Interviewer: The target is a TonB C-terminal domain-containing protein from an Acidobacteriota bacterium.

Target sequence: MEEGVEGGVVGGVPGGVLGGVIGGTGDGVVMDYDQPPRAIKITQPKYPPDAFVKKIEGTVEVEILIDSTGRVAKARVVRSIPMLDGAALQTVYQWVFAPAIKNGRPVATVASAPVTFRIF

Starting nanobody, numbered sequentially along the chain: QVQLVETGGGLVQAGGSLRLSCAASGRTSGIYIMAWFRQAPGTEREFVALISFLGYANYADSVKGRFVISRDNDKNMAYLQMNSLKSEDTAIYYCGAMGPGFGRPYRGRESYDYWGQGTQVTVSS

This is the structural model for those sequences.
């Protein structure tokens, strides 16, 4: 369980949020870029053997922080499939992007990345 | 398909506050960004605020410091706390939702897959 942006902020804004996440801008993340990040290298997940034997399929959604160099610096599961989450996280850390651009400069941003597990 | 329903609009005096709510229903598992846009008569629908699934947010310059966006992922809700309201904030406020992926500008109306019907906010002098 990672701390910080998950779950609600205790106490919230009076008359406002109850049990949710109060929006913030952390640590140099830019959401209003001029150009979005663009995938350069996307790899397929390695299927966990126990999930493969049990025929567990689906898509794990992961929020990734793509830093100004185009690397995935942080990843957190958004929509979980417990037997697949670990593989999904390992996979997104292998990915490479052209970073987002703002005012002609590379910047860090976040995106949601689906990681799909299918048995053919 | 996702349905979005806004509530909480109304008439308020300048300097006052309102809290808008947006309830998402249907196939909400595909929602990554929730956002608020607004449209005053004779203008284009303009960006107000957005929030990612894990809480990364962004605000239009005109509302920074006065509005706070939040979300509750378990309830599929987004909220906009609007403080220190000005007559210039009078508009229909729309909730929008964007699915996962890359390559879409988060502030661009065209990037949002689902929209609510809007709720009127009127700020009197």
């Amino acid at each position: 369980m990672e701390e910080g942006v998950e779950g609600g902020v205790v106490g919230g804004v009076p008359g406002g949020v109850l049990g949710g996440v109060i929006g913030g801008t952390g640590d140099g993340v830019v959401m209003d870029y001029d150009q979005p990040p663009r995938a350069i290298k996307i790899t397929q997940p390695k299927y966990p053997p126990d999930a493969f034997v049990k025929k567990i399929e689906g898509t794990v959604e992961v929020e990734i922080l793509i830093d100004s160099t185009g690397r995935v610096a942080k990843a957190r599961v958004v929509r979980s499939i417990p037997m697949l989450d670990g593989a999904a996280l390992q996979t997104v850390y292998q990915w490479v992007f052209a970073p987002a651009i703002k005012n002609g400069r590379p910047v860090a941003t976040v995106a949601s990345a689906p990681v799909t597990f299918r048995i053919f | 398909q996702v349905q979005l329903v806004e509530t909480g609009g109304g008439l308020v005096q300048a300097g006052g506050s309102l809290r808008l709510s947006c309830a998402a229903s249907g196939r909400t598992s595909g929602i990554y960004i929730m956002a608020w846009f607004r449209q005053a008569p004779g203008t284009e629908r303009e960006f107000v605020a957005l929030i990612s699934f894990l809480g990364y947010a962004n605000y239009a310059d005109s509302v920074k410091g006065r509005f706070v966006i939040s979300r509750d992922n378990d309830k599929n809700m987004a909220y906009l706390q609007m403080n220190s309201l000005k007559s210039e904030d009078t508009a229909i406020y729309y909730c929008g939702a964007m699915g996962p992926g890359f390559g879409r500008p988060y502030r661009g109306r065209e990037s949002y897959d689902y929209w609510g019907q809007g709720t009127q906010v009127t700020v009197s002098s």

Designer: All structures and outcomes here are computed predictions, and none is confirmed by experiment.

Interviewer: The first step is Y106F, in the binder's CDR3. Tyr106 rests against the target's Met31 and Tyr33 and hydrogen-bonds to the backbone of Val110. What happens without its hydroxyl?

Designer: The change is predicted to be neutral, so the starting design stays. Phenylalanine loses the hydrogen bond but lies against all three residues, which suggests the ring matters more than the hydroxyl.

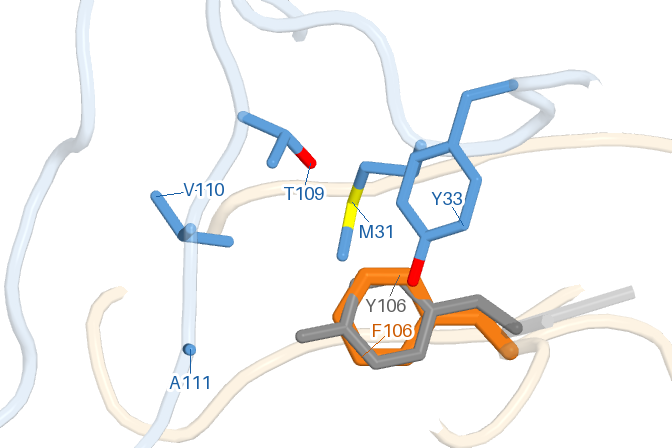
Y106F near the target's Met31, Tyr33 and Val110, with the old side chain gray, the new one orange and target residues blue. Only one of the repeated predictions is pictured each time, with dashes for its possible hydrogen bonds; only those that persist from model to model count as bonds in the text.

Interviewer: What about P105T, next door? Pro105 only grazes the target's Tyr33.

Designer: It is predicted to be beneficial, and this becomes the best design so far. Threonine makes the same faint contact, so the contacts don't explain the gain.

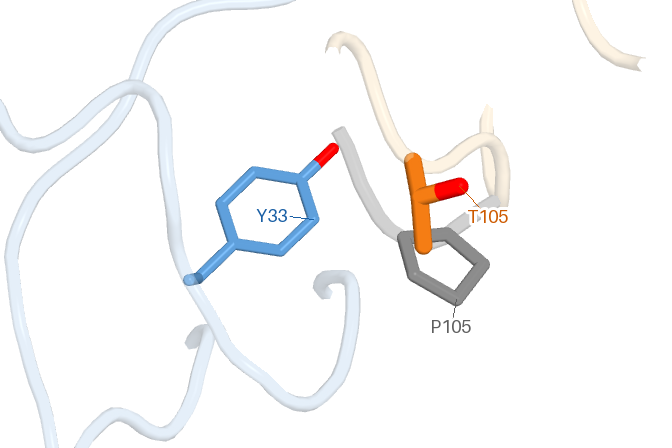
P105T beside the target's Tyr33.

Interviewer: Now Y106F comes with Thr105 in place. Tyr106 still has the same target partners.

Designer: Again the prediction is neutral, and tyrosine stays. The phenyl ring keeps the target's Met31 and Tyr33, and the bond to Val110 appears dispensable.

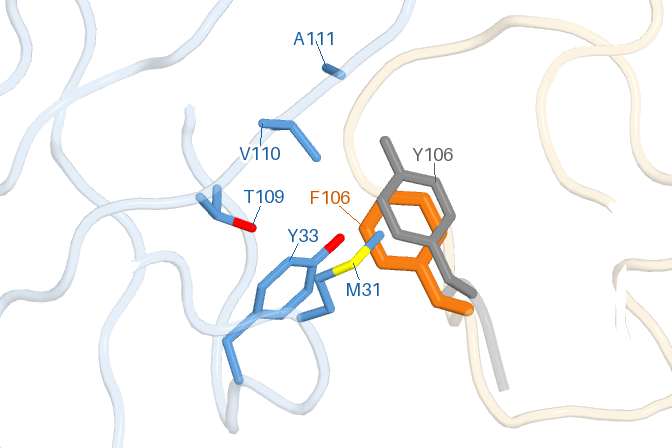
Y106F with the target's Met31, Tyr33 and Val110.

Interviewer: And R107F? In CDR3, Arg107 forms a salt bridge with the target's Asp32.

Designer: That is predicted to be deleterious and is dropped. Phenylalanine touches the target's Met31 and Asp32 but cannot pair with a charge. The binder also moves, and its Gly101 loses a backbone hydrogen bond to the target's Ser112. An aromatic ring is probably a poor substitute for the salt bridge.

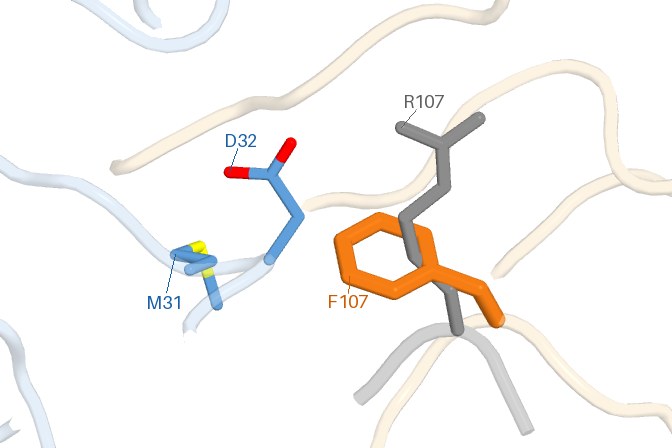
R107F beside the target's Met31 and Asp32.

Interviewer: Next come Y56D and Y106W together. Tyr56, in CDR2, hydrogen-bonds to the target's Asp27 and contacts Val29, Met31 and Val110. Tyr106 sits against the target's Met31 and Tyr33.

Designer: The pair is predicted to be strongly deleterious, and neither is kept. In a shifted complex, Asp56 forms a salt bridge with the target's Arg76 but lies near the like charge of Glu63 and leaves the hydrophobic patch. Trp106 keeps its neighbors and hydrogen-bonds to the target's Tyr33. The aspartate looks the likelier culprit, though neither change is isolated.

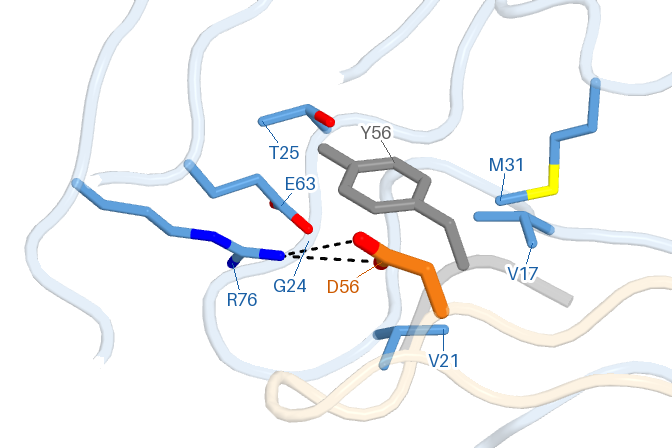
Y56D near the target's Val17, Glu63 and Arg76.

Interviewer: How about Y32N in CDR1 with S52F in CDR2? Both old residues hydrogen-bond to the target's Glu63, and Tyr32 also lies along Ala111 and Ser112, bonding to the Ala111 backbone.

Designer: Together they are predicted to be deleterious, so both are discarded. The binder repositions. Asn32 hydrogen-bonds to the target's Glu61, Glu63 and Ser112 but gives up Ala111, while Phe52 presses against Met31, Glu63, Val110 and Ala111. Losing the tyrosine ring could cost, as could putting a nonpolar ring beside a carboxylate.

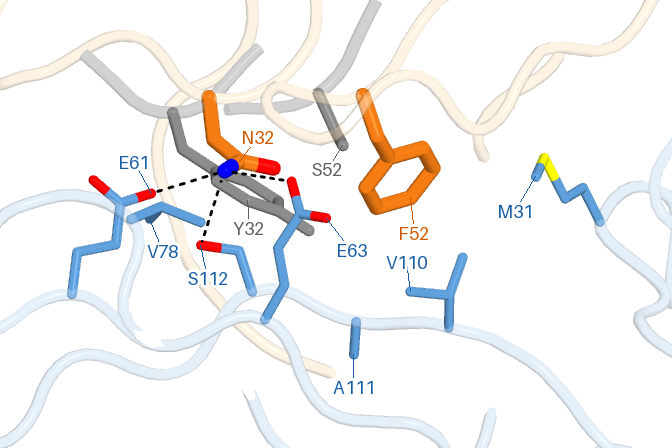
Y32N and S52F around the target's Glu61, Glu63, Ala111 and Ser112.

Interviewer: G55E and A57M are both in CDR2. Gly55 has no consistent target contact here, and Ala57 just brushes the target's Gly23 and Met31.

Designer: The predicted effect is neutral, and the best design so far stands. With the binder somewhat displaced, Met57 meets the target's Ile22 and Glu55 only skims it. The added bulk seems tolerated without being useful.

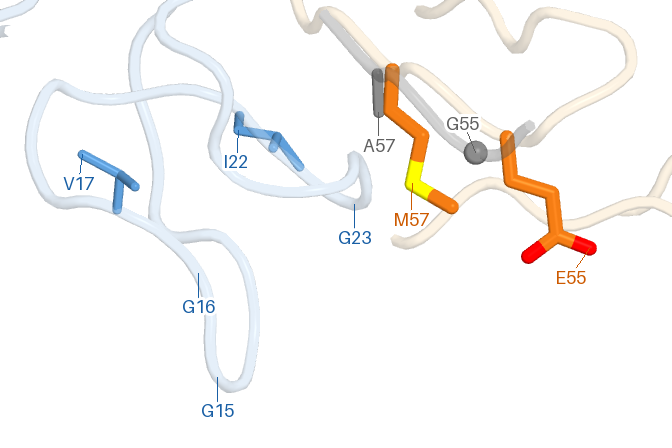
G55E and A57M near the target's Ile22 and Gly23.

Interviewer: What does F53Y do? Phe53, in CDR2, leans on the target's Val78.

Designer: It comes out neutral in the prediction and isn't kept. Tyrosine makes the same contact, and its hydroxyl finds no partner on the target.

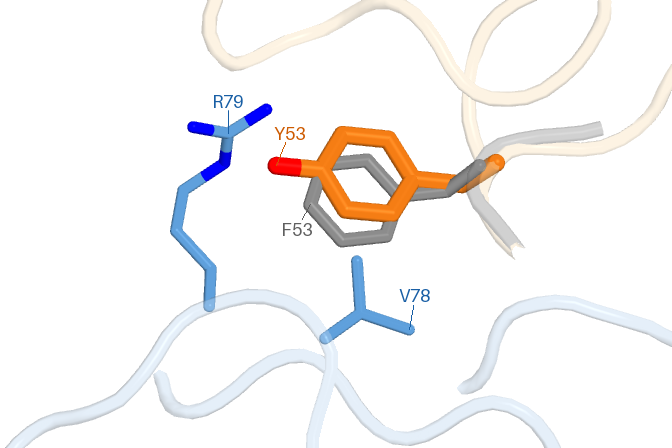
F53Y beside the target's Val78 and Arg79.

Interviewer: Then there is L50Y. Leu50, at the start of CDR2, sits against the target's Met31.

Designer: This change is predicted to be strongly deleterious, so leucine stays. Tyr50 still touches the target's Met31 and even hydrogen-bonds to its backbone. But the binder shifts, its Asn58 loses that methionine, and its Tyr56 loses the bond to the target's Asp27. The larger ring probably crowds a spot that leucine fits.

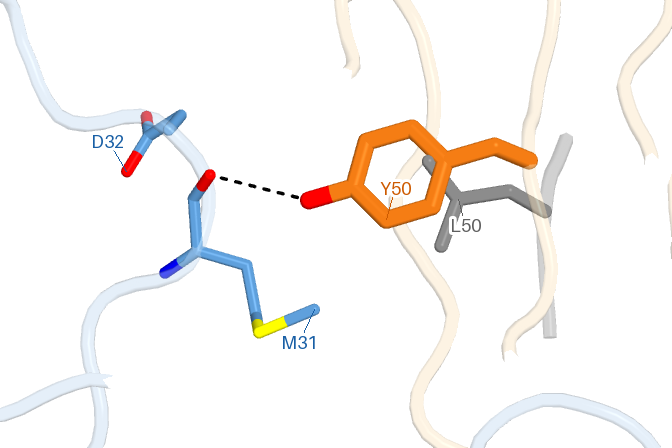
L50Y with the target's Met31 and Asp32.

Interviewer: Now S52F is paired with P100M. Ser52 hydrogen-bonds to the target's Glu63, and Pro100, in CDR3, contacts the target's Glu61 and Ser112.

Designer: The prediction is strongly deleterious, and both are left behind. Phe52 trades its hydrogen bond for contact with the target's Met31 and Val110, while Met100 reaches Glu61 and Pro114. The binder moves, and its Leu50 loses the target's Met31. Both designs with Phe52 lose that contact, which hints at crowding, though S52F never appears alone.

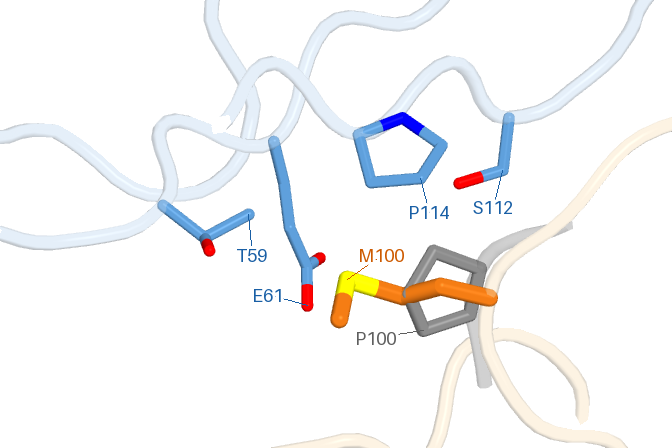
P100M near the target's Glu61, Ser112 and Pro114.

Interviewer: What if P100M comes with G101N? Pro100 has those same contacts, and Gly101 makes a backbone hydrogen bond with the target's Ser112.

Designer: This pair is predicted to be neutral and isn't carried forward. Met100 keeps the target's Glu61 and Ser112, while Asn101 only grazes the serine. Methionine is tolerated here, which points further toward Phe52 as the trouble in the previous step.

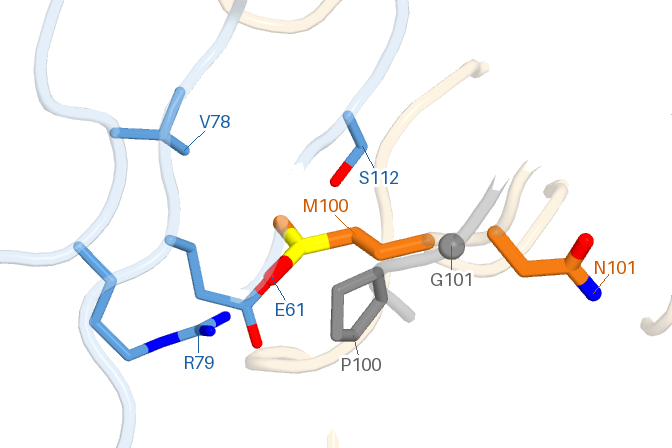
P100M and G101N beside the target's Glu61 and Ser112.

Interviewer: Next, F53T joins Y106F. Phe53 touches the target's Val78, and Tyr106 contacts the target's Met31, Tyr33 and Val110.

Designer: The combination is predicted to be beneficial, and both changes enter the best design so far. The binder settles differently. Thr53 contacts the target's Arg76 and Val78, and its backbone hydrogen-bonds to Glu63. Phe106 keeps its neighbors, and the binder's Phe102 exchanges the target's Ile64 and Ala113 for Pro37 and Ile66. Since Y106F alone is neutral, threonine probably drives the gain, perhaps by letting CDR2 sit closer.

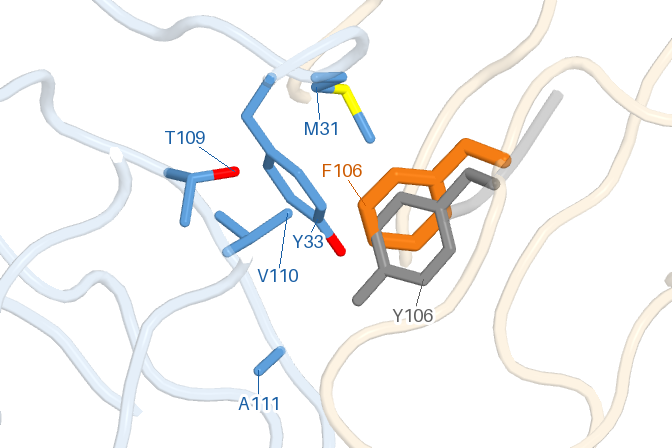
Y106F against the target's Met31, Tyr33 and Val110.

Interviewer: What about S29A with Y56W? Ser29, in CDR1, lightly touches the target's Arg79, and Tyr56 now lies against the target's Val29 and Val110.

Designer: They are predicted to be deleterious, and neither stays. Ala29 makes a backbone hydrogen bond to the target's Arg79, and Trp56 adds Gly23, Met31 and a bond to Glu63. However, the binder is displaced, costing Tyr32 its bond to the target's Ala111 and Thr53 its bond to Glu63. Tryptophan may be too bulky, but the two changes can't be separated.

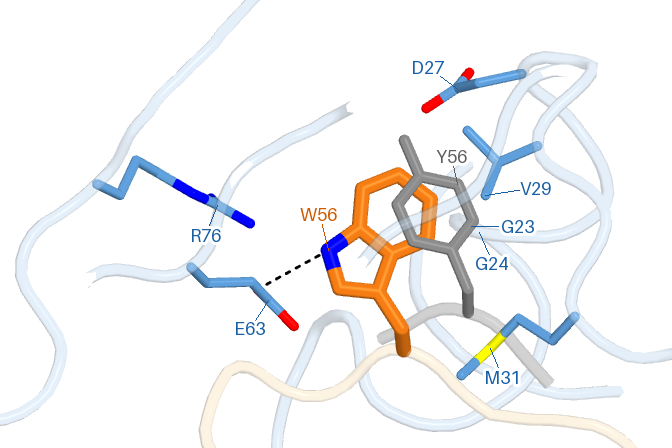
Y56W among the target's Gly23, Val29, Met31 and Glu63.

Interviewer: And Y56L with F102S? Tyr56 is as before. Phe102, in CDR3, nestles among the target's Pro37, Ile66, Phe97 and Ala111, with a backbone hydrogen bond to Ser112.

Designer: That step is predicted to be strongly deleterious and is rejected. Leu56 keeps the target's Val29 and Val110, but Ser102 makes no lasting contact. The binder shifts, and its Tyr32 and Gly101 lose their bonds to the target's Ala111 and Ser112. Emptying the hydrophobic pocket is the likely cause, though the leucine may contribute.

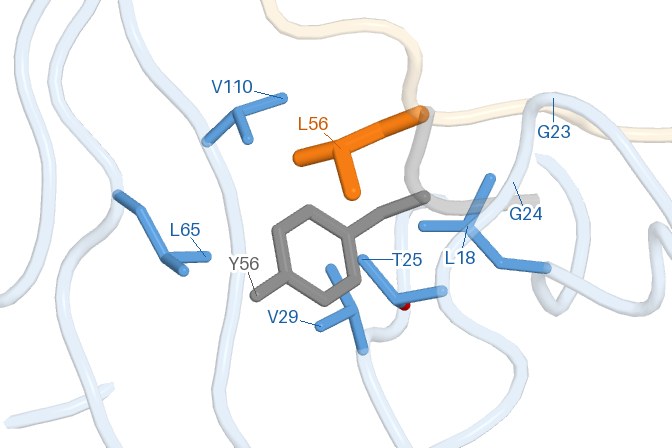
Y56L near the target's Val29, Leu65 and Val110.

Interviewer: How does T53Y fare? Thr53 contacts the target's Arg76 and Val78, with its backbone bonded to Glu63.

Designer: A deleterious effect is predicted, so threonine remains. Tyr53 retains only the target's Val78, and the binder's Tyr32 loses its contact with that valine. This isolates position 53 and supports the idea that a ring there holds the loop away from Glu63.

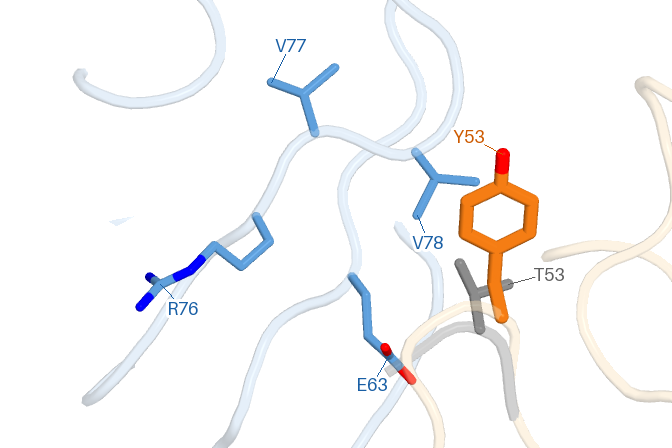
T53Y with the target's Glu63, Arg76 and Val78.

Interviewer: Now Y32E comes with T53V. Tyr32 hydrogen-bonds to the target's Glu63 and the Ala111 backbone, and also touches Val78 and Ser112. Thr53 has the contacts just described.

Designer: These changes are predicted to be deleterious and aren't kept. Val53, similar in shape to threonine, preserves those contacts, including the backbone bond. Glu32 loses both hydrogen bonds and puts a negative charge near the target's Glu63. Repulsion is a plausible explanation, although valine isn't tested alone.

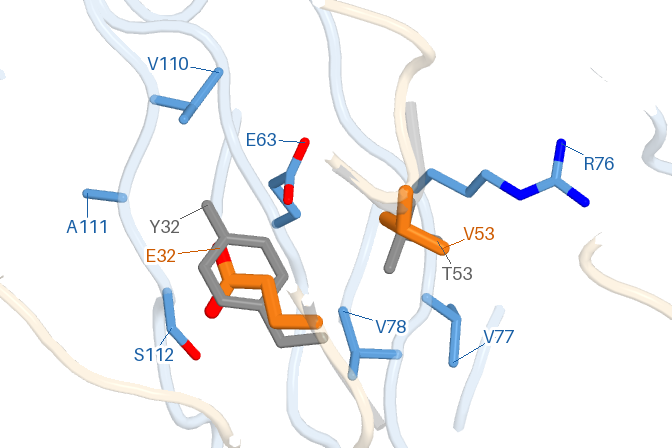
Y32E and T53V near the target's Glu63, Arg76, Val78 and Ser112.

Interviewer: What happens with L54M? Leu54, in CDR2, lies against the target's Glu63 and Arg76, and its backbone hydrogen-bonds to that glutamate.

Designer: It is predicted to be beneficial and becomes the best design so far. Met54 keeps those interactions and also reaches the target's Ile64 and Ala75. Its longer, unbranched side chain probably follows the strand surface better than leucine does.

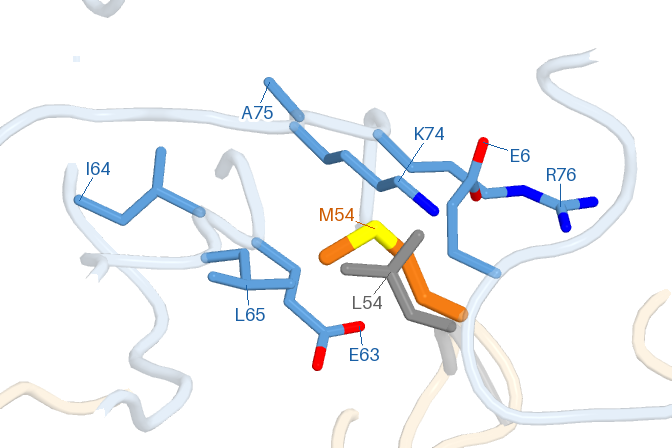
L54M with the target's Glu63, Ile64, Ala75 and Arg76.

Interviewer: Which design is best overall?

Designer: That one, carrying F53T, L54M, P105T and Y106F. It is predicted to be a large improvement on the start, with a confidently modelled interface.

Final sequence: QVQLVETGGGLVQAGGSLRLSCAASGRTSGIYIMAWFRQAPGTEREFVALISTMGYANYADSVKGRFVISRDNDKNMAYLQMNSLKSEDTAIYYCGAMGPGFGRTFRGRESYDYWGQGTQVTVSS

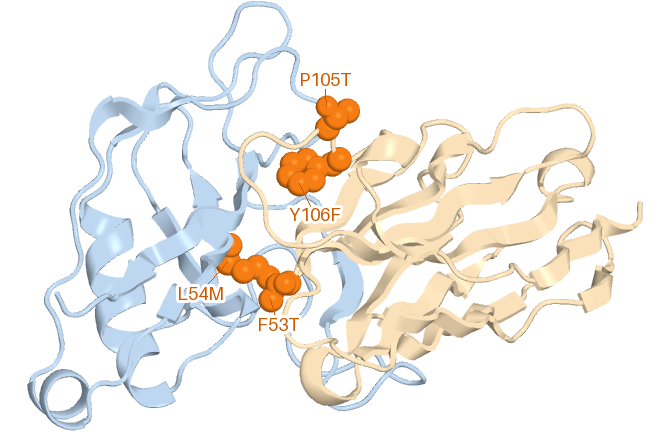
The whole final complex, with the target pale blue, the binder pale orange and the side chains that differ from the start as orange spheres.

Interviewer: So what does this target want from a binder?

Designer: The predictions favor uncharged hydrogen-bond donors around the target's Glu63, supplied by the binder's Tyr32, Ser52 and the backbone at 53 and 54. They prefer threonine to a ring at 53, and methionine to leucine at 54. Threonine is also favored at 105, for no visible reason.

The binder's hydrophobic contacts appear to need the right size: Phe102 in the pocket by the target's Ile66 and Phe97, Leu50 against Met31, Tyr56 over Val29 and Val110, and phenylalanine or tyrosine at 106 beside Tyr33. The binder's Arg107 supplies a positive charge for the target's Asp32. Backbone hydrogen bonds also join CDR2 and the framework to the target's Val21 to Gly24, though no step isolates their value.

The predictions disfavor tyrosine at binder position 50 and phenylalanine at 107. Less certainly, since these changes come in pairs, they argue against acidic residues near the target's Glu63, a ring at 52, tryptophan at 56 and a small polar residue at 102. New contacts seem worth little when they displace the ones already holding the interface together.